Mutating a minibinder against an alphaproteobacterial ribonuclease

The target was a ribonuclease from Alphaproteobacteria.

Target sequence: MPKIVCGIDEVGRGALAGPLVVASVVFKNYQNVPKNIKDSKKTTQLFRKKIFRSIVNTAYIGTGCVDACIIDKIGITKATKIAVEQSIKSNICNKDIILIDGNIQLNSNHKIINVIKGDCNYISIAAASIVAKFIRDNIMVLKSLEHPVYHWEKNKGYGTKDHLLAIKLYGITEFHRKTYRM

Starting binder sequence: MSYVSKEILRLLAKAAKDLYEYKKKKFKNDPELMKKVREDYKENMEIIDELAKKSGYDLEDIMKE

Structure prediction before any mutation:
Amino acid sequence: MPKIVCGIDEVGRGALAGPLVVASVVFKNYQNVPKNIKDSKKTTQLFRKKIFRSIVNTAYIGTGCVDACIIDKIGITKATKIAVEQSIKSNICNKDIILIDGNIQLNSNHKIINVIKGDCNYISIAAASIVAKFIRDNIMVLKSLEHPVYHWEKNKGYGTKDHLLAIKLYGITEFHRKTYRM
Amino acid sequence: MSYVSKEILRLLAKAAKDLYEYKKKKFKNDPELMKKVREDYKENMEIIDELAKKSGYDLEDIMKE
């Protein structure tokens, strides 16, 4: 019987505002997965939306999310572990092997393999990156309607010149990670 | 059998709805843009609805809370 592989990736670790989002993805039938999924980093938002919809219809998905205020309280390393654990628990598919992009040490009974550049090398991690990014990008767009001066709809909370200037002019919000260097 | 938490689904649906309302107000006098705005909203809500169903939720119920 083939091994069931779960890919995990995070989005938002380096952002100055907004949550950390993690997704887990299992494909049970790889014949239906578009092969261009690995190129999603180089593609338009419209193309990413199409791929996201394909993933929803062909895969088992789990998610985890940790808010900026919690990241400030416990630190990014613990926040990432919590979000990864949430994503594993909420993904109802059994998982023979878990591939995680990055260096995250979990205390788990699952077989966990940490990989480098996993979104380039593993289809399930590439899909997890797309799922996490779709969710986080939409959260940041929503928050940008409440706090438009920071331009989160464009910068997604990352430290672009425009975001840093807005912080200097208008201060920080409850959605900023106060422990991060700005 | 939940893929995505109810909280995340509510945030996604609210994001799609609030962005639609914002763009509707902003572009109400441009029929070409409004057509694209309506189509994008419909597609976003279909995607969120599909995700909700696979997560074991009724999207209409989530949006009422």

All structures and binding effects described here were predicted by computation, and none was measured.

Design 1, K14E, was far inferior to the starting sequence by the score. Lys14, in the binder's first helix, had rested against the target's Leu142, but with glutamate the complex could not be modelled reliably. The shorter side chain or the reversed charge may have been responsible. The starting binder remained the parent sequence.

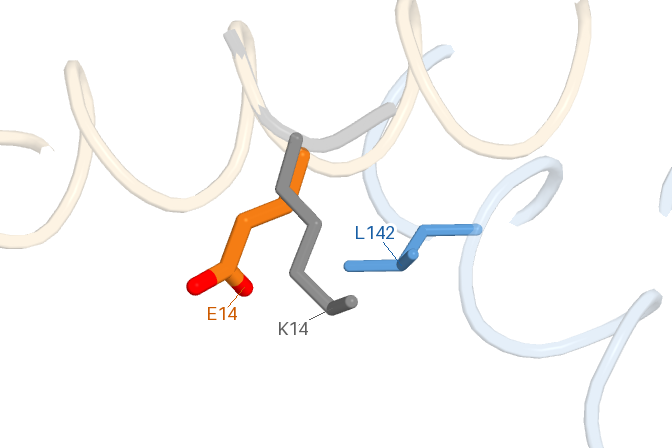
K14E is shown with the old side chain in gray, the new one in orange and the target's Leu142 in blue. Only one of the repeated predictions is pictured each time, with dashes for its possible hydrogen bonds; only those that persist from model to model count as bonds in the text.

Design 2 carried F27Y and scored about level with the parent sequence. Neither ring made a lasting contact with the target from this first-helix position, so the added hydroxyl presumably had little to act on. Phe27 was retained.

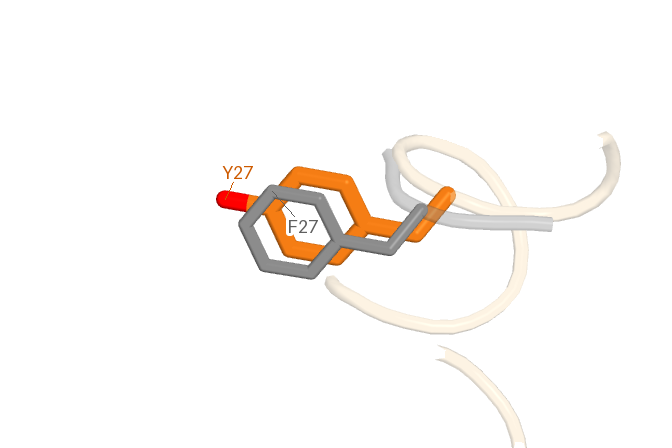
F27Y is shown with no target residue near enough to draw.

With I8K + D18N, design 3 was inferior by a wide margin. In the first helix, Ile8 had lain against the target's Ile135 and Asp18 against its Leu142. The variant had no dependable placement. A charge in a hydrophobic contact was a plausible cause, although this design alone could not separate the mutations.

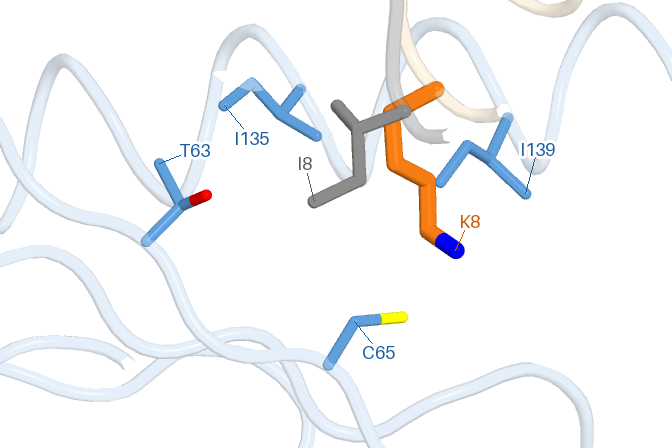
I8K is shown among target residues Thr63, Cys65, Ile135 and Ile139.

Design 4, D18N alone, was superior by the score and became the parent sequence. Asn18 met the target's Leu142 just as aspartate had, so the gain may have come from placing a neutral amide, rather than a charge, beside a nonpolar side chain. The result also pointed to I8K as the damaging mutation in design 3.

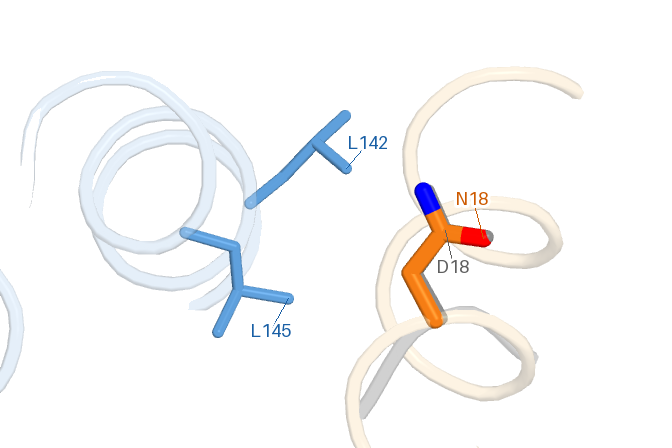
D18N is shown beside target residues Leu142 and Leu145.

A15V made design 5 markedly inferior to the parent sequence. Ala15, in the first helix, had fitted against the target's Asn138 and Leu142, and no reliable complex emerged with valine. The space probably suited only a small side chain, and a beta-branched residue is also less comfortable in a helix.

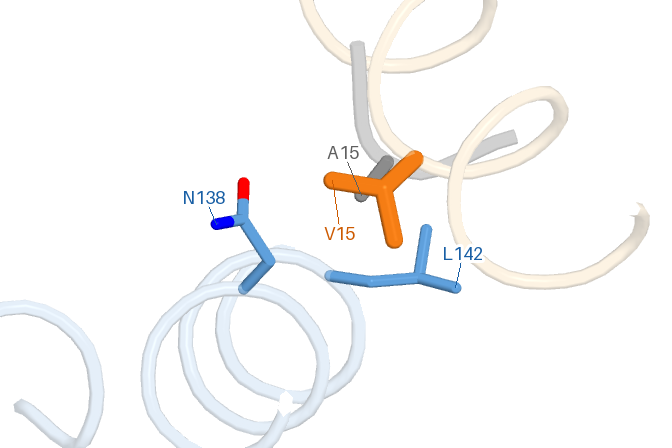
A15V is shown with target residues Asn138 and Leu142.

Design 6 combined I8L + N44A and was far inferior by the score. Ile8 had contacted the target's Ile135, while Asn44, in the second helix, had hydrogen-bonded to its Lys49. The variant's position on the target was uncertain. Alanine could not supply that side-chain bond and leucine changed the hydrophobic shape, so either might have contributed.

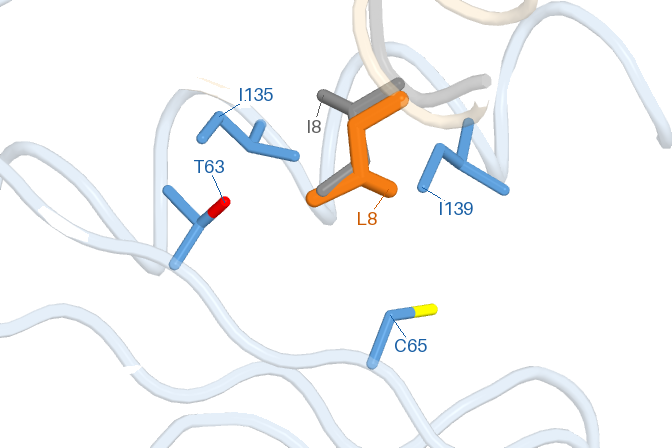
I8L is shown among target residues Thr63, Cys65, Ile135 and Ile139.

Design 7 introduced L51F and was far superior by the score. In the second helix, Leu51 had touched the target's Val56, whereas phenylalanine reached its Phe52 and Ile61 as well. The larger ring appeared to cover this hydrophobic patch more fully. Elsewhere, the binder's Leu12 gained contact with target Phe134, and the binder's Glu43 stopped resting against target Lys49. The parent sequence now carried D18N + L51F.

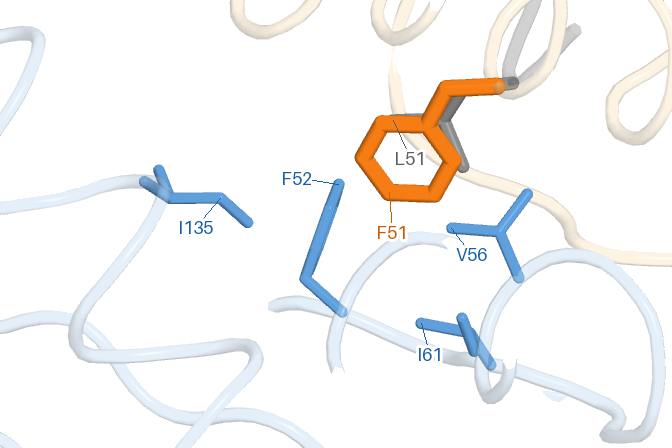
L51F is shown with target residues Phe52, Val56, Ile61 and Ile135.

Design 8 repeated K14E on this parent sequence and was inferior to it. This time the complex could be modelled, and Glu14 lay against the target's Leu142 as lysine had. The contacts therefore did not explain the loss, though both attempts were consistent with a preference for lysine's length or positive charge.

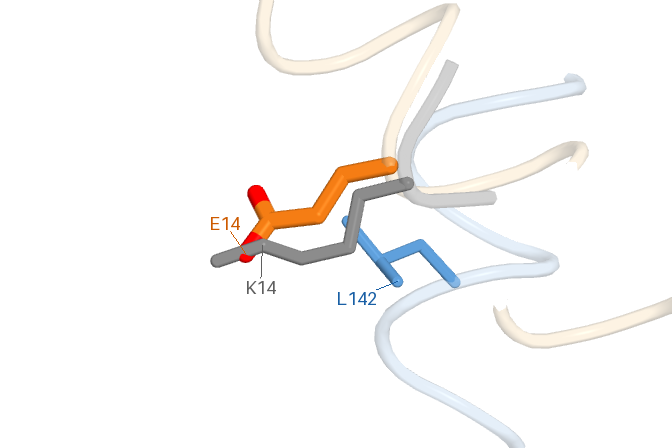
K14E is shown next to the target's Leu142.

The score rated design 9, E50W, far inferior. Glu50, in the second helix, had lain along the target's Arg53 and formed a salt bridge with it. With tryptophan, no trustworthy binding arrangement was found. Loss of the charge pairing, the bulk of the indole, or both could have accounted for this.

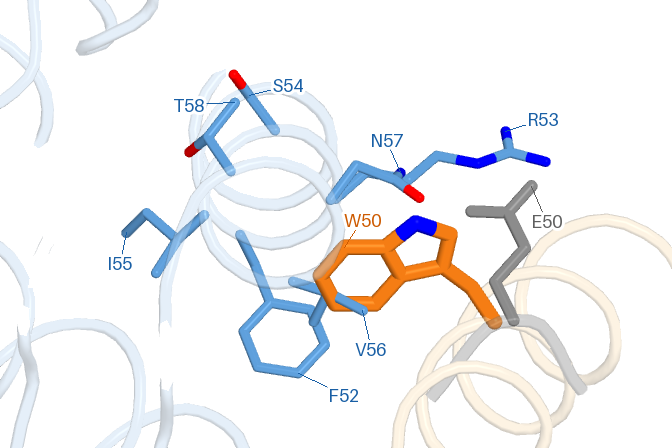
The E50W variant is laid onto the earlier design's pose, with target residues including Phe52, Arg53, Val56 and Asn57.

Design 10, I8L + Y22W, was greatly inferior to the parent sequence. Leu8 kept contact with the target's Ile135 and added its Thr63, but Trp22, further along the first helix, lost the contact that tyrosine had made with target Leu145. The binder's Val4, Leu11 and Leu12 also parted from target Thr63, Ile139 and Phe134, respectively. This suggested a poorer seating of the helix, which could not be assigned to either mutation alone.

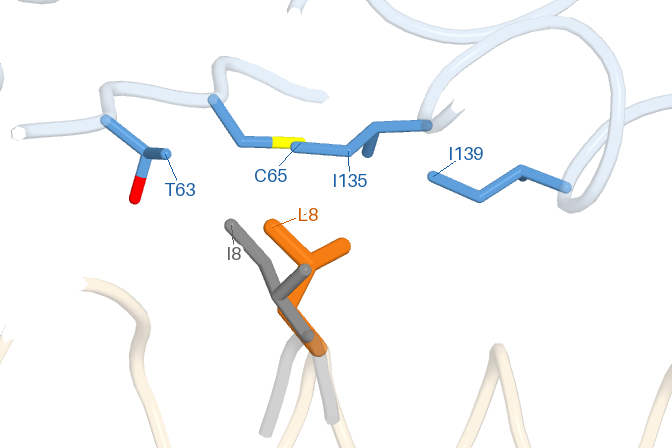
I8L is shown with target residues Thr63, Cys65, Ile135 and Ile139.

S2P left design 11 far inferior by the score. Ser2, at the start of the first helix, had hydrogen-bonded to the backbone of the target's Ala59 and leaned on its Ile61. Proline only grazed target Ser90. The binder's Phe51 picked up target Ile135, while its Leu12 lost target Phe134. Proline cannot donate a hydrogen bond, and its rigid ring may also have redirected this end of the binder.

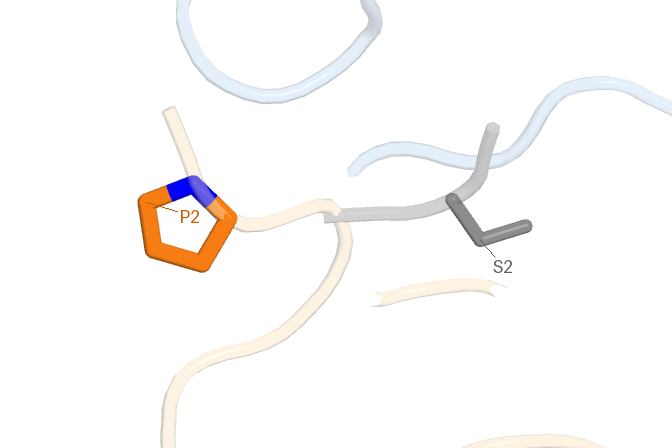
S2P is shown with the old binder laid onto the new pose and no target residue close enough to draw.

Design 12 paired E50S + F51N and proved inferior by a large margin. Glu50 had formed the salt bridge to the target's Arg53, and Phe51 had covered its Phe52, Val56 and Ile61. The variant could not be placed with confidence. Small, neutral polar residues probably replaced neither the charge nor the hydrophobic surface, but their separate costs were unknown.

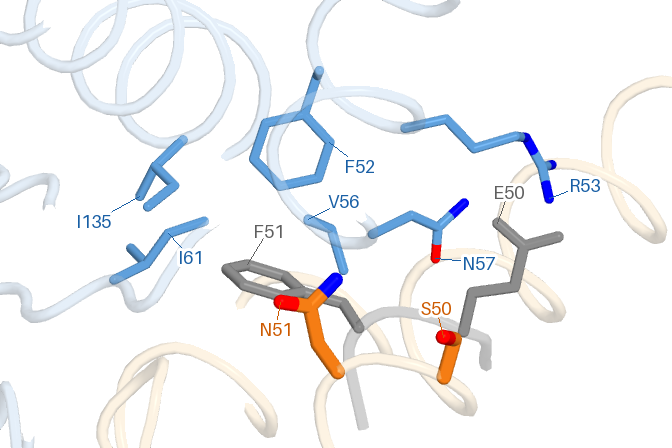
E50S + F51N is shown with target residues Phe52, Arg53, Val56, Asn57, Ile61 and Ile135.

Design 13 paired S55M + Y57F and was superior by the score. Ser55, in the second helix, had made no persistent target contact, and methionine only brushed the target's Ile61 and Thr63. Binder position 57, in a loop, had no stable contact before or after. The binder's Val4 moved from target Thr63 to Gly64 and Gln86, and its Ser5 gained a hydrogen bond to that threonine. The more hydrophobic pair may have helped indirectly by adjusting how the first helix sat, though neither mutation was tested alone. Both entered the parent sequence.

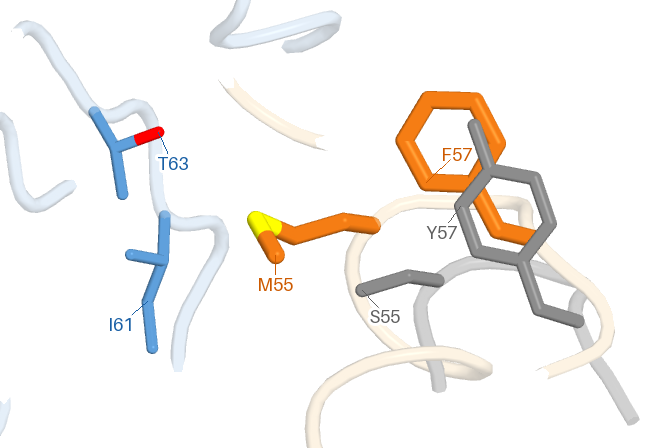
S55M + Y57F is shown with target residues Ile61 and Thr63.

L11Q, in design 14, left the score essentially unchanged. Leu11, in the first helix, had contacted the target's Ile139, and glutamine kept that contact while also reaching its Leu142. The position seemed to tolerate a polar tip on a sufficiently long side chain. The parent sequence kept leucine.

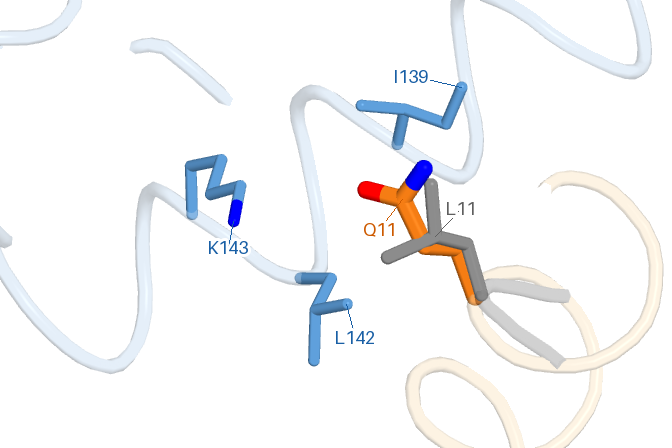
L11Q is shown near target residues Ile139, Leu142 and Lys143.

Design 15, E50D + F51D, was far inferior to the parent sequence. Glu50 had paired with the target's Arg53, and Phe51 had nestled among its Phe52, Val56, Ile61 and Ile135. No reliable complex was obtained for the variant. Asp50 kept the charge but shortened its reach, while Asp51 would have brought a carboxylate to a hydrophobic patch. Either could have been costly.

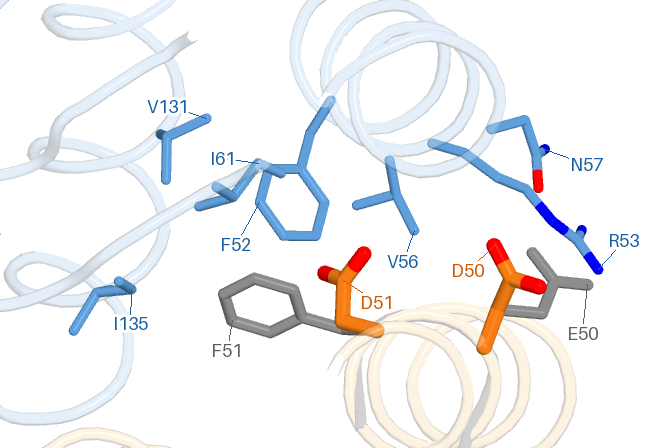
The E50D + F51D variant is laid onto the earlier design's pose, with target residues including Phe52, Arg53, Val56, Ile61 and Ile135.

The best binder overall was design 13, carrying D18N + L51F + S55M + Y57F. It was far superior to the starting sequence by the score, and its interface was predicted with confidence.

Final binder sequence: MSYVSKEILRLLAKAAKNLYEYKKKKFKNDPELMKKVREDYKENMEIIDEFAKKMGFDLEDIMKE

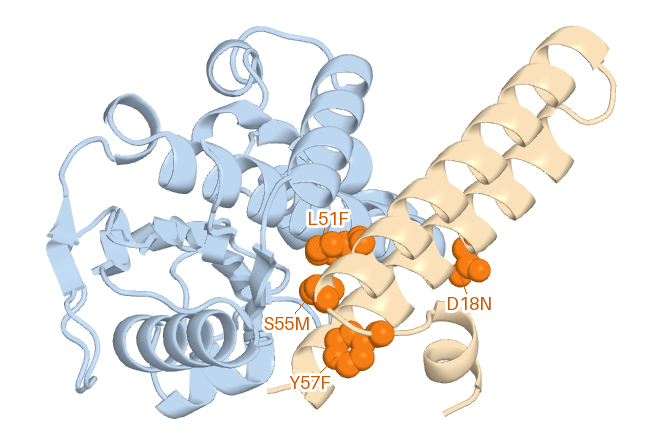
The whole final complex is shown with the target in pale blue, the binder in pale orange and the side chains that differ from the start as orange spheres.

The predictions favored a binder whose two helices covered the target's hydrophobic surface and offered polar partners to the basic residues beside it. In the second helix, the clearest gain came from an aromatic Phe51 against target Phe52, Val56, Ile61 and Ile135. Nearby, the binder's Ile47 lay on target Lys49, Phe52 and Arg53. Binder Glu43, Glu46 and Glu50 formed salt bridges with that arginine, and Glu43 and Asn44 engaged the lysine. Met55 and Phe57 were favored in the binder as a pair, despite little direct contact.

In the first helix, the favored arrangement set hydrophobic Ile8 and Leu12 around target Ile135, with Val4 and a hydrogen-bonding Ser5 on the target strand from Thr63 to Cys65. Around target Leu142, the predictions preferred lysine at binder position 14, a small alanine at 15 and neutral asparagine at 18. The binder's Leu19 and Tyr22 extended the interface to target Val141 and Leu145. Binder position 11 accepted glutamine, and position 27 accepted tyrosine.

The binder changes disfavored on their own were glutamate at 14, valine at 15, tryptophan at 50 and proline at 2, with lysine at 8 implicated by comparison. Leucine at 8, tryptophan at 22, alanine at 44, shorter side chains at 50 and polar ones at 51 appeared only in inferior pairs, so the predicted case for avoiding each was less certain.